Designing a minibinder against flagellar FliJ

The target is the flagellar FliJ protein from Burkholderiales.

Target sequence: MADLRGILLAIDLATRQRDEYAKTVARAQRTVLHAQSQMDALTGYAGETDQRWLGAGASQLSVELMRHHYQFMDRLQAAIALQTQAIANAQRQVELVTKTLLQAEHRLAGLKQVLASRQLTALKQQQLREQRLTDEMASIMHARRQAASLIGESP

Starting binder sequence: MSEEIFEEAMESFLKGFSTDELKSWREYVEADLEPYIKEGNPEKAEQHRIILRIIDKLLEERA

All structures and binding outcomes here are computational predictions, not measurements.

What happens when the starting binder receives D32→A + K44→R + I51→V?

Result: Predicted affinity falls, and the starting design stays. A32 cannot keep the aspartate's salt bridge to target R52. R44 still pairs with target E48 but lacks the lysine's hydrogen bonds to target T49 and the Y45 backbone, while V51 remains against target Y45. The lost polar contacts may explain the fall, though their effects cannot be separated.

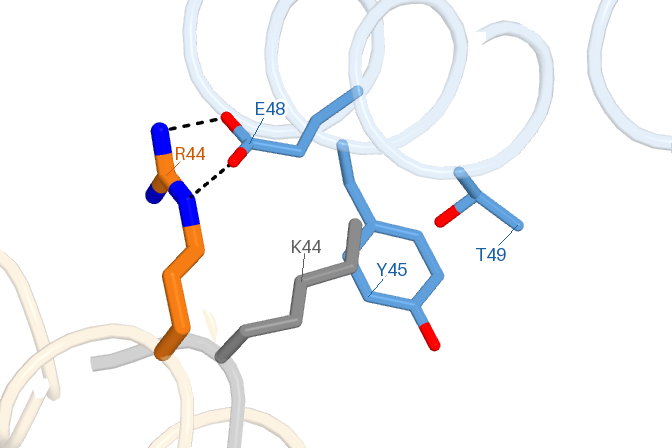
Binder K44→R beside target Y45, E48 and T49, with the old side chain gray, the new one orange and target residues blue. Only one of the repeated predictions is pictured each time, with dashes for its possible hydrogen bonds; the discussion ignores those that don't recur across predictions.

How does the binder fare with S24→L + Y28→L + K44→R?

Result: Predicted affinity is about the same, so nothing is kept. L24 lies against target H68, as serine did. L28 retains the tyrosine's neighbors and adds target H68, while the hydrogen bond to target W53 passes to binder D32. R44 again keeps the salt bridge without the lysine's hydrogen bonds. Gains and losses plausibly cancel.

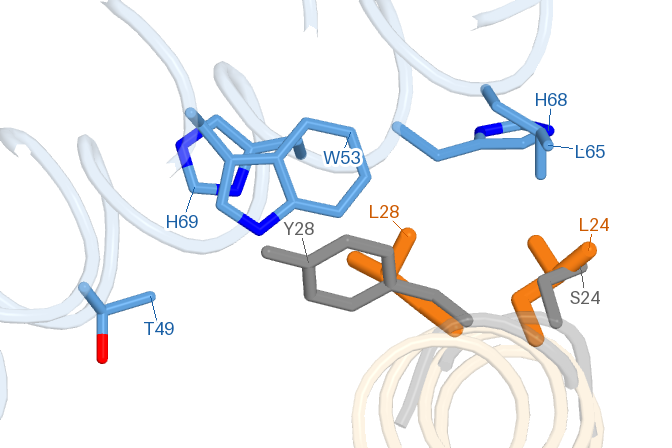
Binder Y28→L + S24→L near target W53, L65, H68 and H69.

What do the binder replacements F13→L + I51→R do?

Result: The variant is predicted to bind much more weakly and is dropped. L13 trades target R75 and A79 for L42 and Y45. R51 gains a salt bridge to target E48, but binder F6 and H48 leave target Y45, and binder A9 leaves target L42. A new charge pair apparently cannot make up for disturbed packing.

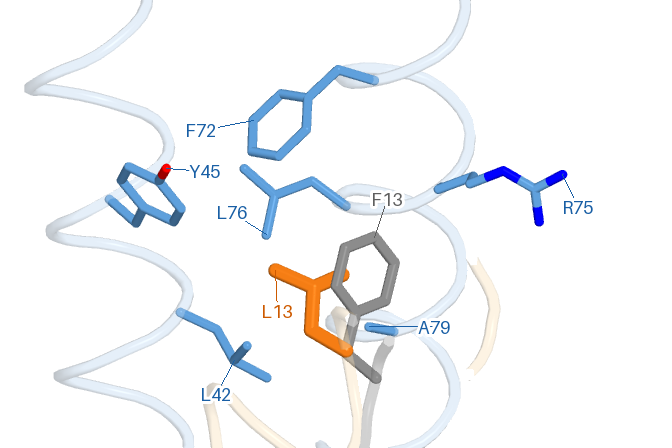
Binder F13→L among target L42, Y45, F72, R75, L76 and A79.

What if two binder glutamates become uncharged, with E8→I + E21→Y?

Result: Predicted affinity falls sharply, and the starting design stands. E8 had a hydrogen bond to target H34, and E21 a salt bridge to target R75. Isoleucine cannot make the first, nor tyrosine the second. That may be the cause, but the variant cannot be placed reliably on the target, so its contacts are unknown.

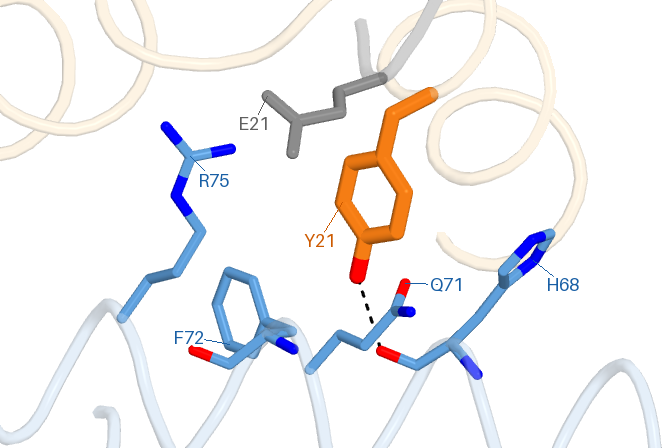
Binder E21→Y with target H68, Q71, F72 and R75.

How does the binder respond to F6→M + F13→V + I51→W?

Result: Much weaker binding is predicted, and the replacements are discarded. Originally, binder F6 and I51 both meet target Y45, while binder F13 rests among target F72, R75, L76 and A79. The new side chains are still hydrophobic, so their shapes may fit poorly, but there is no dependable model of the complex to check this against.

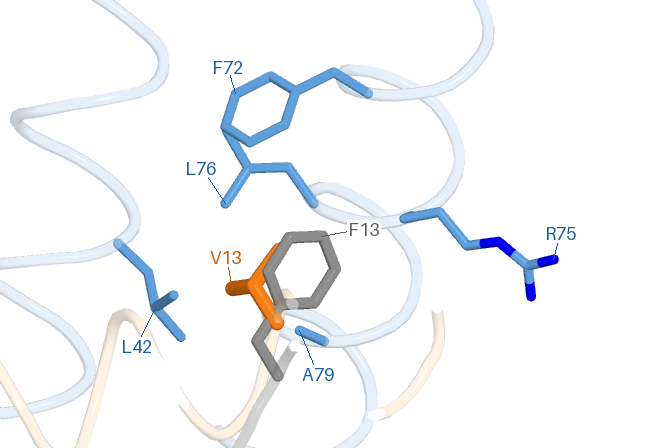
Binder F13→V with target L42, F72, R75, L76 and A79.

What follows from M10→F + K44→R in the binder?

Result: This variant is predicted to bind more tightly and becomes the best design so far. In the first helix, F10 keeps the methionine's contact with target Y45 and also reaches L42, although binder F6 leaves target A41. R44 lies along target Y45 and E48 and hydrogen-bonds to T49. Earlier variants containing K44→R brought no gain, which suggests, without proving, that the broad ring of F10 helps by covering more hydrophobic surface.

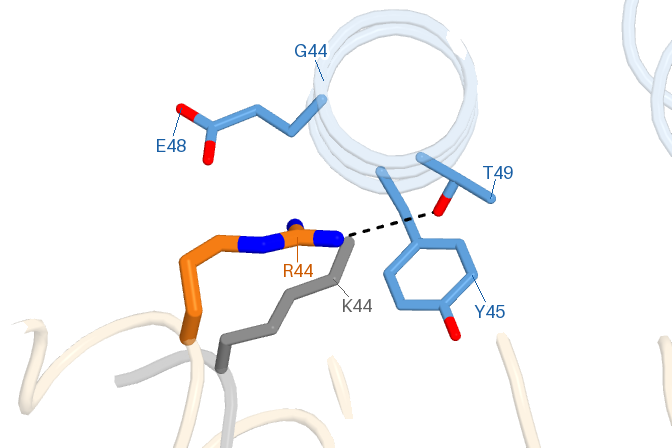
Binder K44→R beside target G44, Y45, E48 and T49.

With F10 and R44 now in the binder, what does E8→H + P35→Q + R44→Y do?

Result: Predicted affinity falls steeply, and none of these is retained. H8 loses the hydrogen bond to target H34 and only grazes Q38, while binder Q35 has no lasting contact. Y44 hydrogen-bonds to target E48 instead of T49. Removing a positive charge beside that glutamate may be costly, as may losing the link to target H34.

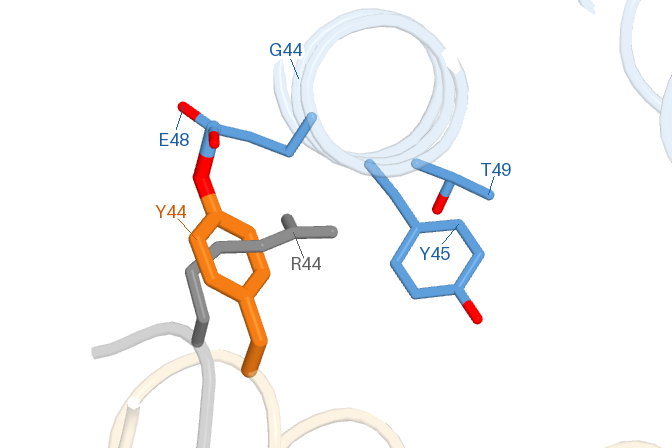
Binder R44→Y next to target Y45, E48 and T49.

Where does E8→N + D32→Y leave the binder?

Result: It is predicted to bind more weakly, so the best design so far is unchanged. N8, shorter than glutamate, gives up the hydrogen bond to target H34 and merely brushes Q38. Y32 still leans on target R52 but has no charge for a salt bridge. Either loss could contribute.

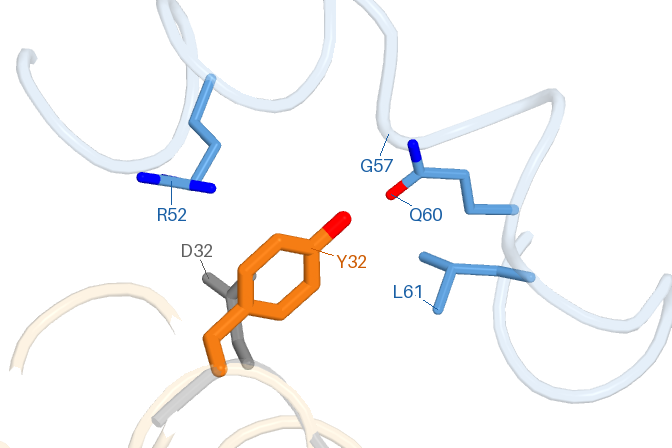
Binder D32→Y near target R52, G57, Q60 and L61.

What is the effect of binder A9→G + P35→I + R44→M?

Result: There is a large fall in predicted affinity, and the variant is set aside. G9 lacks the methyl group that sat against target Q38, and glycine generally destabilizes helices. I35, like the proline, hardly reaches target R52. M44 stays against target Y45 and E48, but is uncharged and loses the hydrogen bond to T49. Binder positions 9 and 44 are the likelier causes.

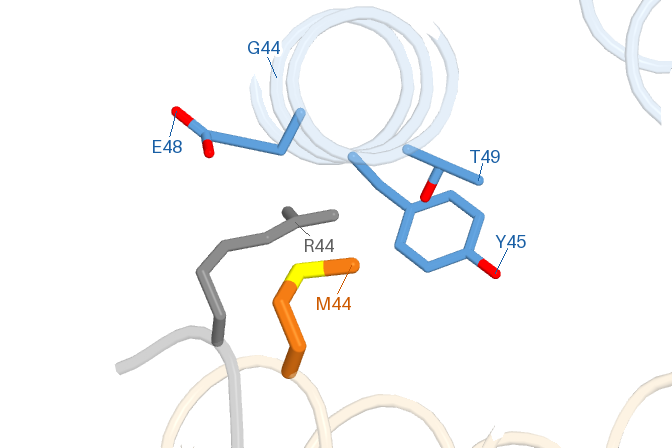
Binder R44→M alongside target Y45, E48 and T49.

What changes with F17→Y + Y36→V in the binder?

Result: Predicted binding is essentially unchanged, and neither replacement is adopted. Y17, in the loop after the first helix, keeps its contacts with target F72 and R75 and adds a hydrogen bond to the F72 backbone. The smaller V36 nearly loses touch with target R52, which perhaps offsets that bond and some added packing by binder F6 and W25.

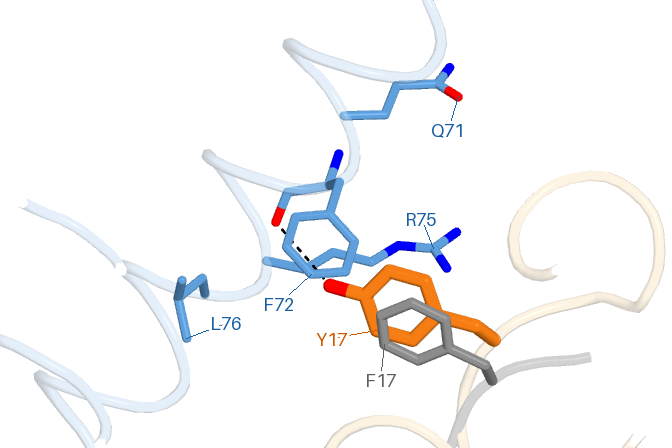
Binder F17→Y beside target Q71, F72, R75 and L76.

How does a binder carrying M1→W + Y28→L + R44→K compare?

Result: It is predicted to bind far more weakly and is not kept. W1 loses the methionine's contact with target A41. L28 exchanges a hydrogen bond to target H69 for packing among W53, L65, H68 and H69. K44 forms a salt bridge with target E48 but lets go of Y45 and T49. Since Y28→L appeared earlier without a net penalty, suspicion falls more on the other two replacements.

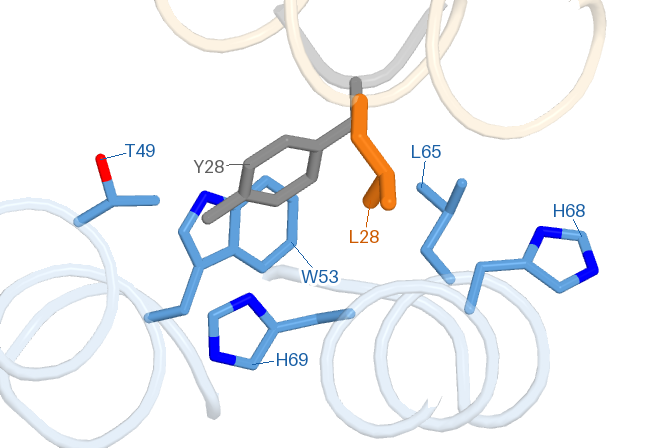
Binder Y28→L among target W53, L65, H68 and H69.

What happens when three binder side chains shrink, with F13→L + Y28→L + D32→A?

Result: Predicted affinity rises, making this the best design so far. L13 touches target F72 in place of R75, L76 and A79. L28 settles against target L61 and H69, and binder A32 gives up the salt bridge to target R52 to meet W53. Binder E27 also gains target L65, and binder Y36 hydrogen-bonds to target E48, although binder R44 loses target Y45 and T49.

Smaller nonpolar side chains may let the second helix sit more snugly. Each of these replacements has appeared in a variant with lower predicted affinity, so a combination's outcome is no verdict on its members.

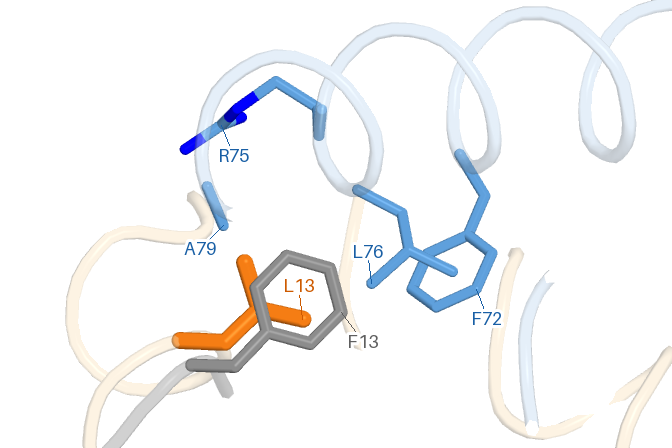
Binder F13→L near target F72, R75, L76 and A79.

Now that the binder carries L13, L28 and A32, what does S24→L + W25→Q + P35→A bring?

Result: Predicted affinity holds about level, and the variant is left behind. L24 spreads onto target E64 and L65 but loses the serine's hydrogen bond to H68. Binder Q25 takes up hydrogen bonding to that histidine and keeps target F72, while losing the tryptophan's contact with Y45. Binder A35 remains peripheral. These exchanges seem to balance.

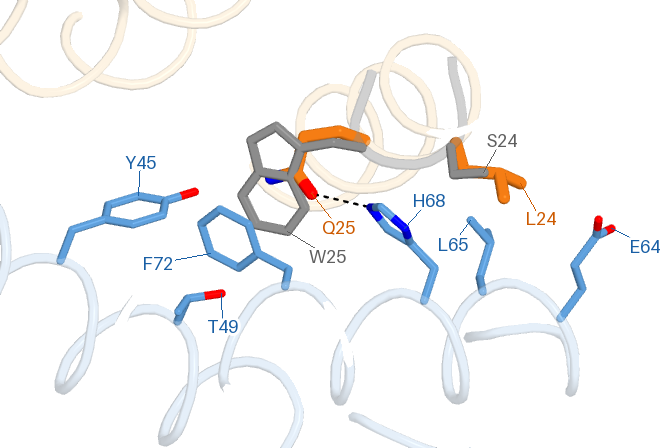
Binder W25→Q + S24→L with target Y45, E64, L65, H68 and F72.

What about I5→V + Q47→R in the binder?

Result: The variant is predicted to bind about as tightly and is not carried forward. V5 covers target S37 and Q38, as isoleucine did. R47 gains a salt bridge to target E48, but binder Y36 loses its hold on that glutamate, so one partner may simply substitute for another.

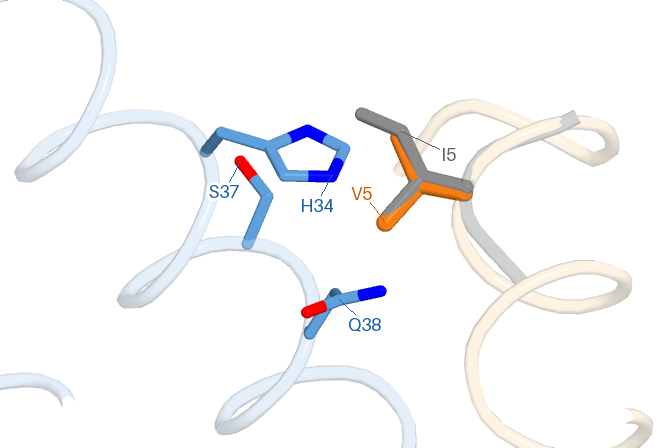
Binder I5→V beside target H34, S37 and Q38.

How does W25→Q + Q47→R + H48→N affect the binder?

Result: Tighter binding is predicted, and all three replacements enter the best design so far. Q25 keeps target F72 and releases Y45, while binder N48 preserves the histidine's packing and hydrogen bond with that tyrosine. Where Q47 only skimmed target Y45, R47 pairs with target E48, and binder Y36 shifts its hydrogen bond to that glutamate's backbone. Binder F6 and A32 gain target A41 and R52, respectively. W25→Q and Q47→R each appeared in neutral variants, so the gain may come from H48→N or from the combination.

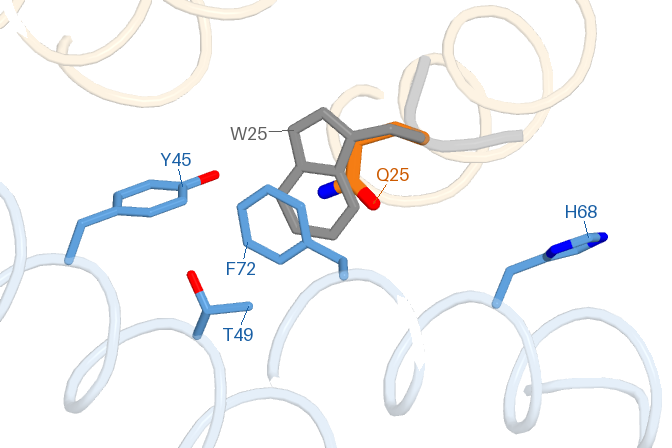
Binder W25→Q near target Y45, T49, H68 and F72.

On this updated binder, what comes of I5→V + S24→L + I51→V?

Result: Predicted affinity scarcely moves, and the replacements are not kept. V5 still meets target S37 and Q38, and binder V51 still meets target Y45. L24 again adds target E64 and L65, while hydrogen bonding to target H68 passes to binder Q25. These positions appear to tolerate such modest changes.

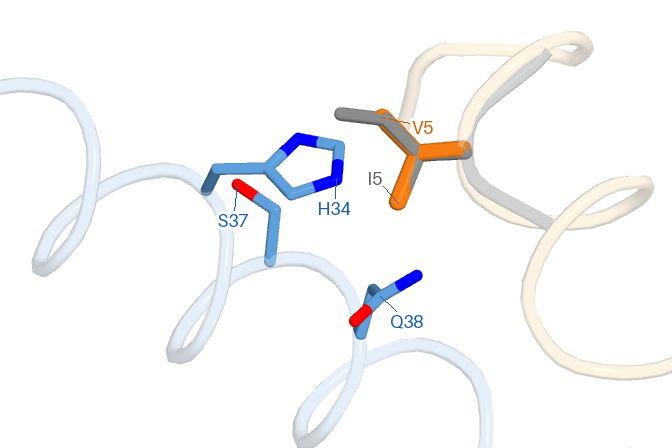
Binder I5→V with target H34, S37 and Q38.

The overall best design carries M10→F + F13→L + W25→Q + Y28→L + D32→A + K44→R + Q47→R + H48→N. It is predicted to bind far more tightly than the starting binder, and its interface is modelled with confidence.

Final binder sequence: MSEEIFEEAFESLLKGFSTDELKSQRELVEAALEPYIKEGNPERAERNRIILRIIDKLLEERA

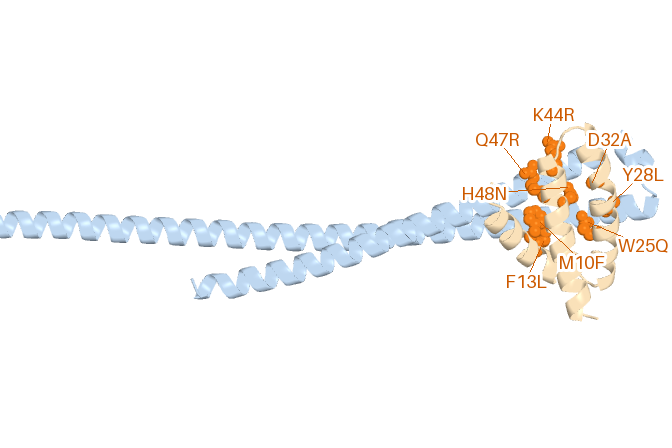
The whole final complex, with the target pale blue, the binder pale orange and side chains that differ from the start as orange spheres.

What, then, does FliJ want from a binder? The predictions favor a hydrophobic first helix, with binder I5 and A9 against target Q38 and aromatic F6 and F10 over target A41 and Y45. In the second helix they favor compact nonpolar residues, with binder L28 near target L61, L65 and H69, and A32 beside target R52, a pair adopted together with binder L13.

Around this packing, they favor complementary polar groups. Binder R44 and R47 pair with target E48, binder E21 and E39 with target R75 and R52, and binder E8 and N48 hydrogen-bond to target H34 and Y45, respectively. Binder positions 5 and 24 allow some latitude.

The predictions disfavor variants that replace binder M1, E8, E21 or R44, put glycine at position 9, or put arginine or tryptophan at position 51, where isoleucine or valine fits. Because every replacement came with others, these preferences are inferences from combinations.